The target is a GGDEF domain-containing protein from an unclassified Colwellia, and the sequence used here may be just one domain of it.

Target sequence: MTEKVKIQQQLSKLATHDDLTKLPNRTLLHELIIQSSLNSQRSQRSPTILLLDVNSFKRINDTYGRNAEDEVICEIAKRLSKTLYPKDVIARINGAEFCILVELSDPKYGAIAVARKILSCFEAAYTPDKQQLMVTASIGKHDTLKVQMPLKSYYEKPRQQFLILKHKKRMSISFSNNV

The site centres on a target helix bearing K108, Y109, I112, A113, V114, R116 and K117. Around it lie the strand residue L104 and loops carrying R45, Y85, K87, D88, S105 and D106. The binder is a 69-residue minibinder that meets this surface mainly through its first and third helices.

Starting binder: PSLESSIVAARELIEILRGIARKHPRFAPTARRHARRLQRLIDAGDRDGLDRAIDATWDFFEEVYDAER

In silico complex, binder last:
Amino acid sequence: MTEKVKIQQQLSKLATHDDLTKLPNRTLLHELIIQSSLNSQRSQRSPTILLLDVNSFKRINDTYGRNAEDEVICEIAKRLSKTLYPKDVIARINGAEFCILVELSDPKYGAIAVARKILSCFEAAYTPDKQQLMVTASIGKHDTLKVQMPLKSYYEKPRQQFLILKHKKRMSISFSNNV
Amino acid sequence: PSLESSIVAARELIEILRGIARKHPRFAPTARRHARRLQRLIDAGDRDGLDRAIDATWDFFEEVYDAER
């Protein structure tokens, strides 16, 4: 009985979490977005989705190898978890793509504030294999979910590119919300 | 960024700042000051000044956001 429950919990985590980072995967994120959307009217907080994409990620693998790539991904996950609040959801969608779900009382200025906190995770160098590497990323924002919109539309809609933040915090935030 | 894109961004920030001023009395004077500065820089066509004021407005948004959390 205890062994069966433990096996079922392990299978559930394989279905819901990324093995490398232990973050929620796409499937669990989808469930959490739905729950946040259902609660939004009662809570007076809007679900907001930020898509984070690590720039030139293929070049990291080509230059430093697969182990260094994995170290960078894990360090990104660690920095994001330290910078964001415990209520915030960080998911790894694929490769070097992360999705952040936050519930905001005012998504306009709040999304900008959260995006800047996320980009601060790329100000300090990464040290894969004890070599210094500056990593940059791009952030896109999607507005609140509509109950009738297919979840695929949040991942497949075009996103505008943002400024790459290297040494200084400079950011252009584009919101792809053509409904 | 071009002057035109900075003006578009600044106009959006002005609307957000007016919202902050209505909803948050403790931040309202500061929000109004940022909005007035952005408007003056739009009117002057001062791209570099506008870009700096946009950055300062983003710093202010972090301050408001952190105070709410």

All structures and outcomes here are computed by a model, not measured. Each trial makes one swap in the binder and is compared with the parent, the best design so far.

## Trial 1: W58Y

With W58Y, in the binder's third helix, predicted binding is improved. Tryptophan lies against target I112, R116 and M171, while tyrosine keeps I112 and R116 and lets go of M171. The smaller aromatic ring may fit this spot more comfortably, though the contacts alone do not explain the gain. Y58 is carried forward.

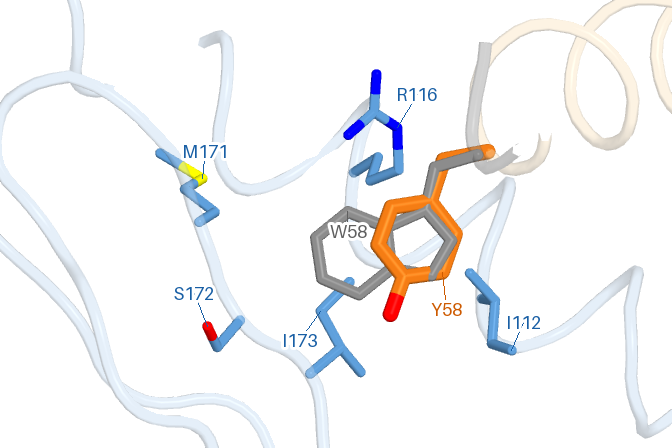
W58Y near target I112, R116 and M171, with the old side chain gray, the new one orange and target residues blue. The close-ups each come from a single predicted structure, whose polar contacts are dashed; the text follows the consensus of the predictions, so the two can differ.

## Trial 2: F61E

F61E, also in the third helix, scores far below the parent. Phenylalanine rests on target Y109 and I112, and with glutamate the model cannot place the binder reliably. There are no new contacts to read, but burying a charge against this largely nonpolar patch is a likely problem. F61 stays.

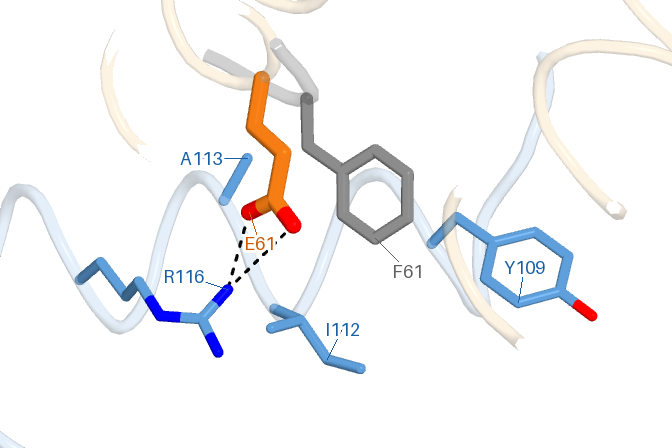
F61E with target Y109, I112, A113 and R116.

## Trial 3: Y65A

Predicted binding is essentially unchanged by Y65A, one turn further along. Tyrosine covers target Y85, L104, A113, V114 and K117 and hydrogen-bonds to D88, whereas alanine only grazes Y109, G110 and A113. Binder E68 and R69 also lose hydrogen bonds. The contacts do not explain why this costs so little, a reminder that a broad footprint need not make a residue essential. The parent keeps Y65.

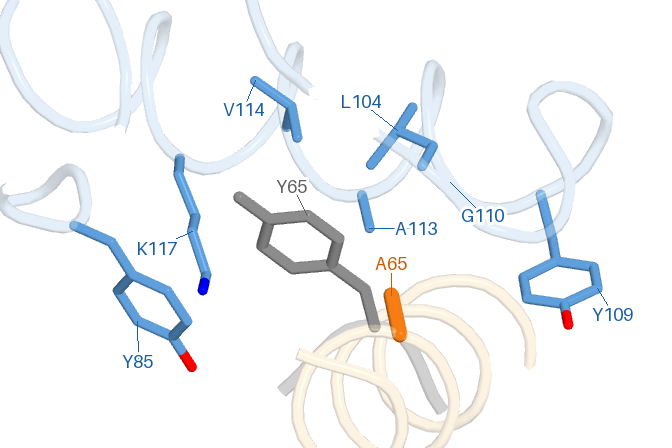
Y65A among target Y85, L104, A113, V114 and K117.

## Trial 4: F61V

Predicted binding is reduced by F61V. Valine still touches target Y109 but no longer reaches I112. Binder Y58 gains contacts with target I173, while binder Y65 and R69 each lose a hydrogen bond. Taken with F61E, this suggests that position 61 needs both nonpolar character and enough size to span Y109 and I112. Phenylalanine is retained.

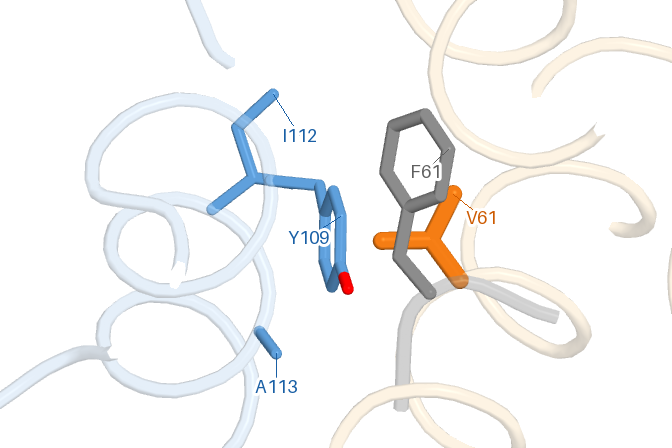
F61V beside target Y109, I112 and A113.

## Trial 5: R69N

R69N, in the loop ending the binder, scores above the parent. Arginine forms a salt bridge with target D88 and a hydrogen bond to the E103 backbone, but it also sits near the positive R45 and K87. Asparagine gives up both bonds, stays against target Y85 and hydrogen-bonds to K87. Relief from charge repulsion plausibly outweighs the lost pairings. N69 joins the parent.

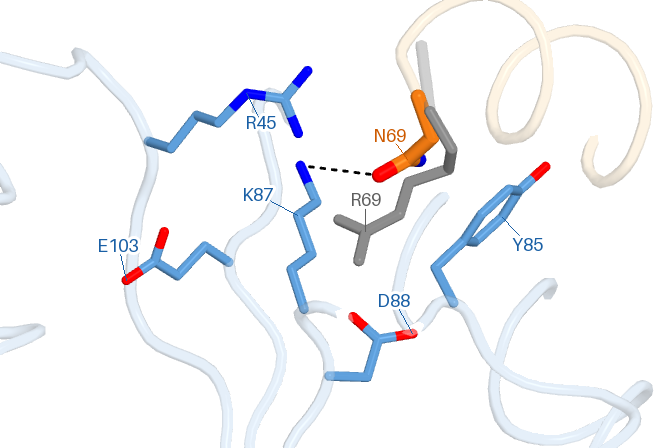
R69N with target R45, Y85, K87, D88 and E103.

## Trial 6: A9D

A9D, in the first helix, leaves predicted binding about where it was. Alanine has no lasting contact with the target, and aspartate adds a salt bridge to target R170. Exposed charge pairs often contribute little because water competes for both partners, which may apply here. The swap is not kept.

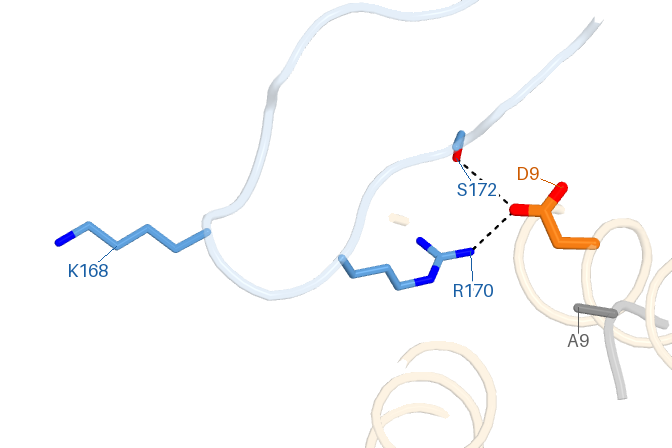
A9D near target K168, R170 and S172.

## Trial 7: P1D

At the binder's N-terminus, P1D scores level with the parent. Neither proline nor aspartate holds a contact with the target, so the added charge appears to have nothing to act on. Proline remains.

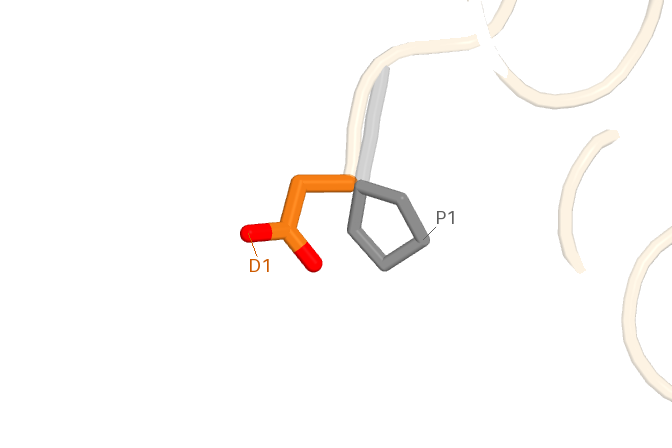
P1D with the old binder overlaid on the new pose and no target residue near enough to draw.

## Trial 8: I16M

Predicted binding is effectively unchanged with I16M, in the first helix. Isoleucine nestles against target K108 and Y109, and the longer methionine also reaches I112. Either hydrophobic side chain seems to serve, with no evident reward for the extra reach. I16 stays.

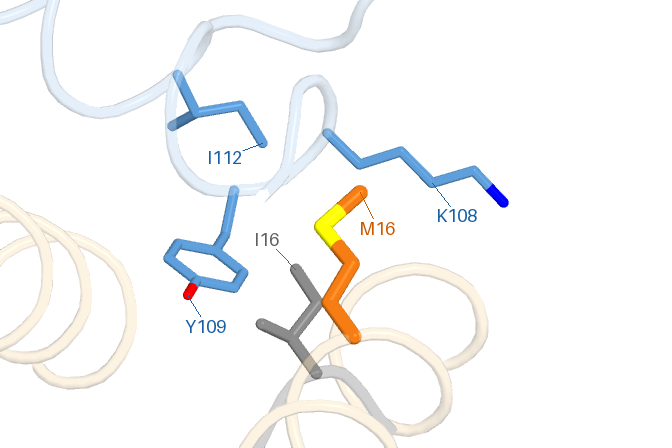
I16M against target K108, Y109 and I112.

## Trial 9: E68T

E68T, near the end of the third helix, scores below the parent. Glutamate lies along target Y109 and hydrogen-bonds to both it and S105. Threonine keeps a bond to Y109 and meets S105 through a backbone hydrogen bond, but the packing on Y109 is gone. Binder N69 also loses its hold on target Y85 and K87. The shorter side chain probably cannot combine packing and polar bonding as glutamate does, and E68 is retained.

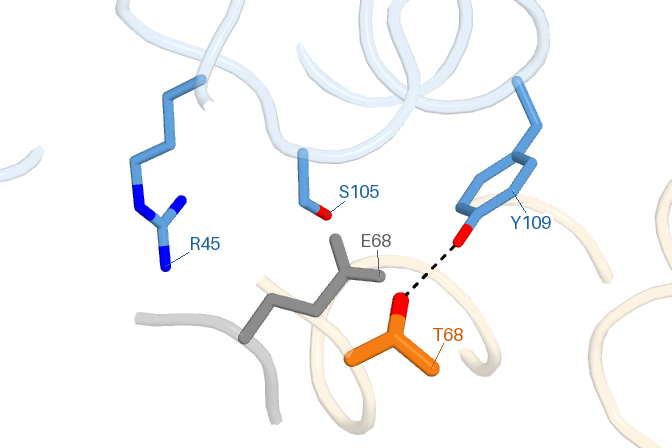
E68T with target R45, S105 and Y109.

## Trial 10: S5H

S5H, early in the first helix, makes no appreciable difference to predicted binding. Neither serine nor histidine engages the target consistently, as expected for a position outside the interface. The parent keeps serine.

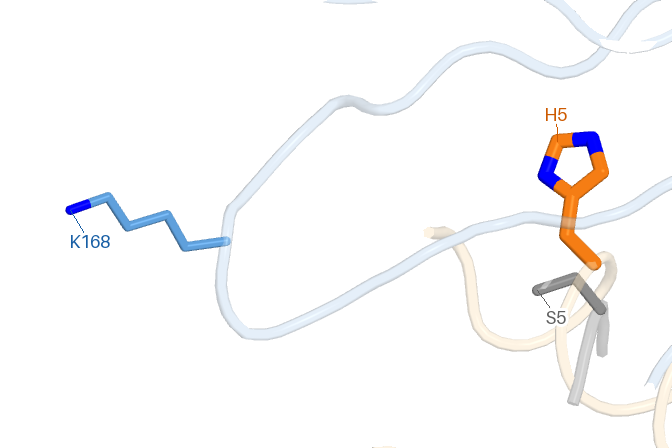
S5H and target K168.

## Trial 11: P1W

With P1W at the N-terminus, the design scores about the same as the parent. Where proline makes no stable contact, tryptophan leans on target I164, and the binder shifts its pose. The new hydrophobic contact brings no net benefit, perhaps because a chain end is too mobile to anchor it. The swap is set aside.

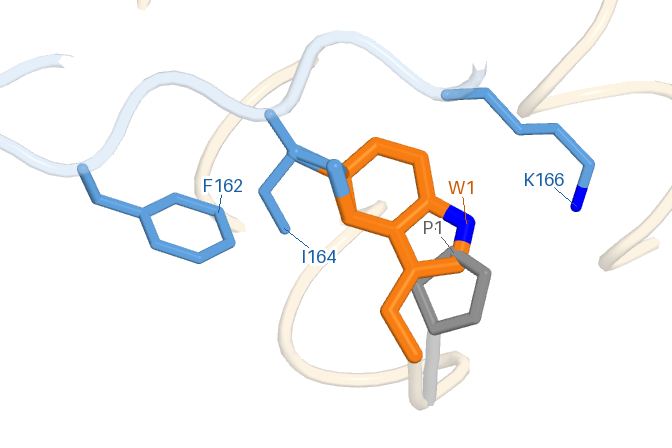
P1W near target F162, I164 and K166, with the old binder overlaid on the new pose.

## Trial 12: E62D

Predicted binding is improved by E62D, in the third helix. Glutamate touches target A113 and forms a salt bridge with R116. Aspartate, one methylene shorter, keeps the bridge and now packs against R116 itself instead of A113. The charge is the same, so the gain probably comes from a snugger, less flexible pairing with the arginine. D62 is carried forward.

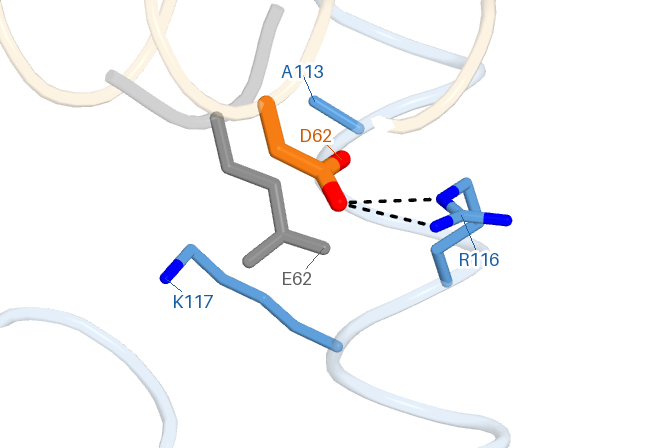
E62D beside target A113, R116 and K117.

## Trial 13: P1Q

P1Q leaves predicted binding roughly unchanged. In this parent the terminal proline just brushes target K166, and glutamine has no persistent contact. Acidic, aromatic and neutral polar replacements all behave alike, suggesting that position 1 contributes little. Proline stays.

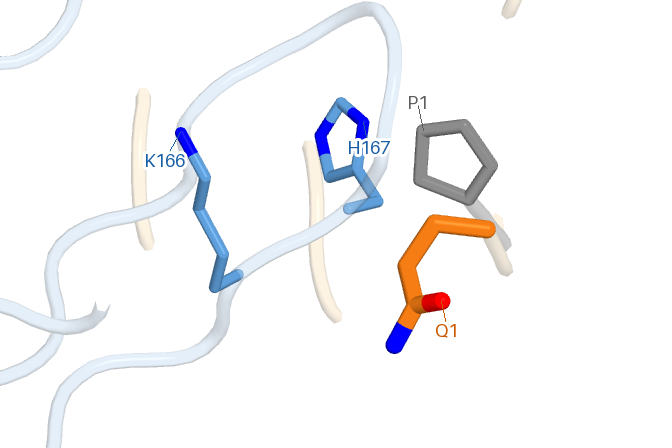
P1Q near target K166 and H167.

## Trial 14: I16M

Made in the parent that now carries D62, I16M again scores on a par with it. Methionine once more adds target I112 to the contacts with K108 and Y109. Nearby, binder K23 trades its salt bridge with target D106 for a hydrogen bond to the S105 backbone. These changes seem minor or offsetting, and isoleucine is kept.

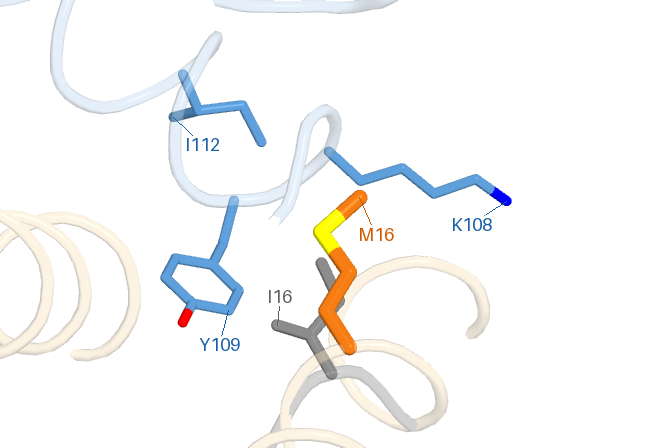
I16M with target K108, Y109 and I112.

## Trial 15: A9D

Predicted binding is also about unchanged when A9D is made in this parent. The pose shifts, and aspartate, like alanine, finds no regular partner on the target. The earlier bridge to target R170 does not recur, which suggests it is incidental. A9 remains.

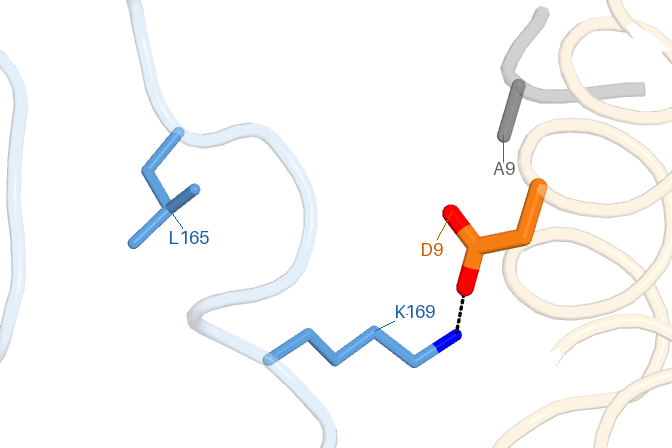
A9D near target L165 and K169.

## Trial 16: E68L

With E68L in the third helix, predicted binding is sharply reduced. Glutamate both packs against target Y109 and hydrogen-bonds to it, while leucine makes only glancing contact. Binder H24 loses its hydrogen bond to Y109 as well. Threonine keeps a polar link and suffers less, so hydrogen bonding around the tyrosine's hydroxyl appears important. E68 stays.

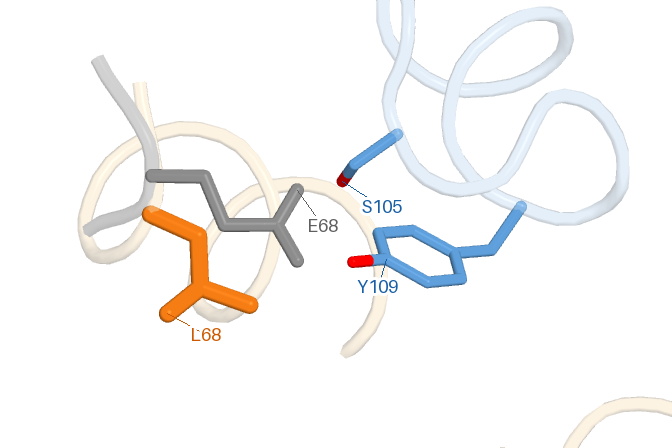
E68L beside target S105 and Y109.

## The resulting design

The best design overall carries W58Y, R69N and E62D. It scores far above the starting binder, and its interface is predicted with confidence.

Final binder: PSLESSIVAARELIEILRGIARKHPRFAPTARRHARRLQRLIDAGDRDGLDRAIDATYDFFDEVYDAEN

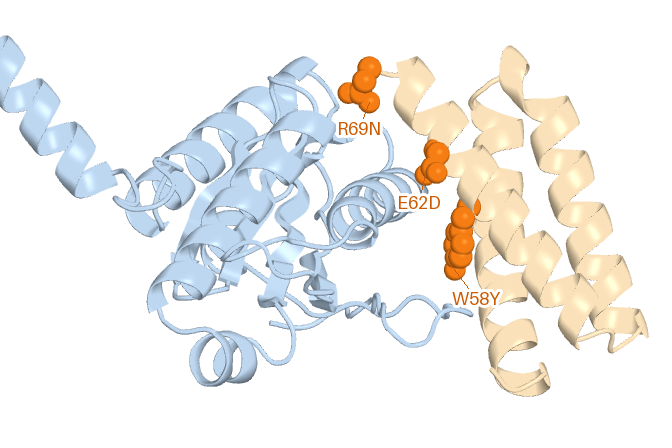
The final complex, with the target pale blue, the binder pale orange and side chains that differ from the start as orange spheres.

## What this target wants from a binder

The predictions favor a binder that surrounds target Y109 with both nonpolar and polar partners. Binder position 61 needs a large hydrophobic side chain, here phenylalanine, spanning target Y109 and I112. Position 68 does best with glutamate, which lies along Y109 and hydrogen-bonds to it. Position 16 accepts isoleucine or methionine. Binder I20, H24 and V64 complete the enclosure, though they are not varied here.

Toward target R116, the model prefers tyrosine to tryptophan at binder position 58 and aspartate to glutamate at 62. The untested binder residues D59 and D66 add salt bridges to target R116 and K117. At binder position 69, beside target K87, neutral asparagine is favored over arginine.

The changes to avoid are a charged or small residue at 61, a short or purely nonpolar one at 68, and a positive charge at 69. Binder Y65 tolerates alanine despite its many contacts, and the swaps tried at positions 1, 5 and 9 offer no predicted gain.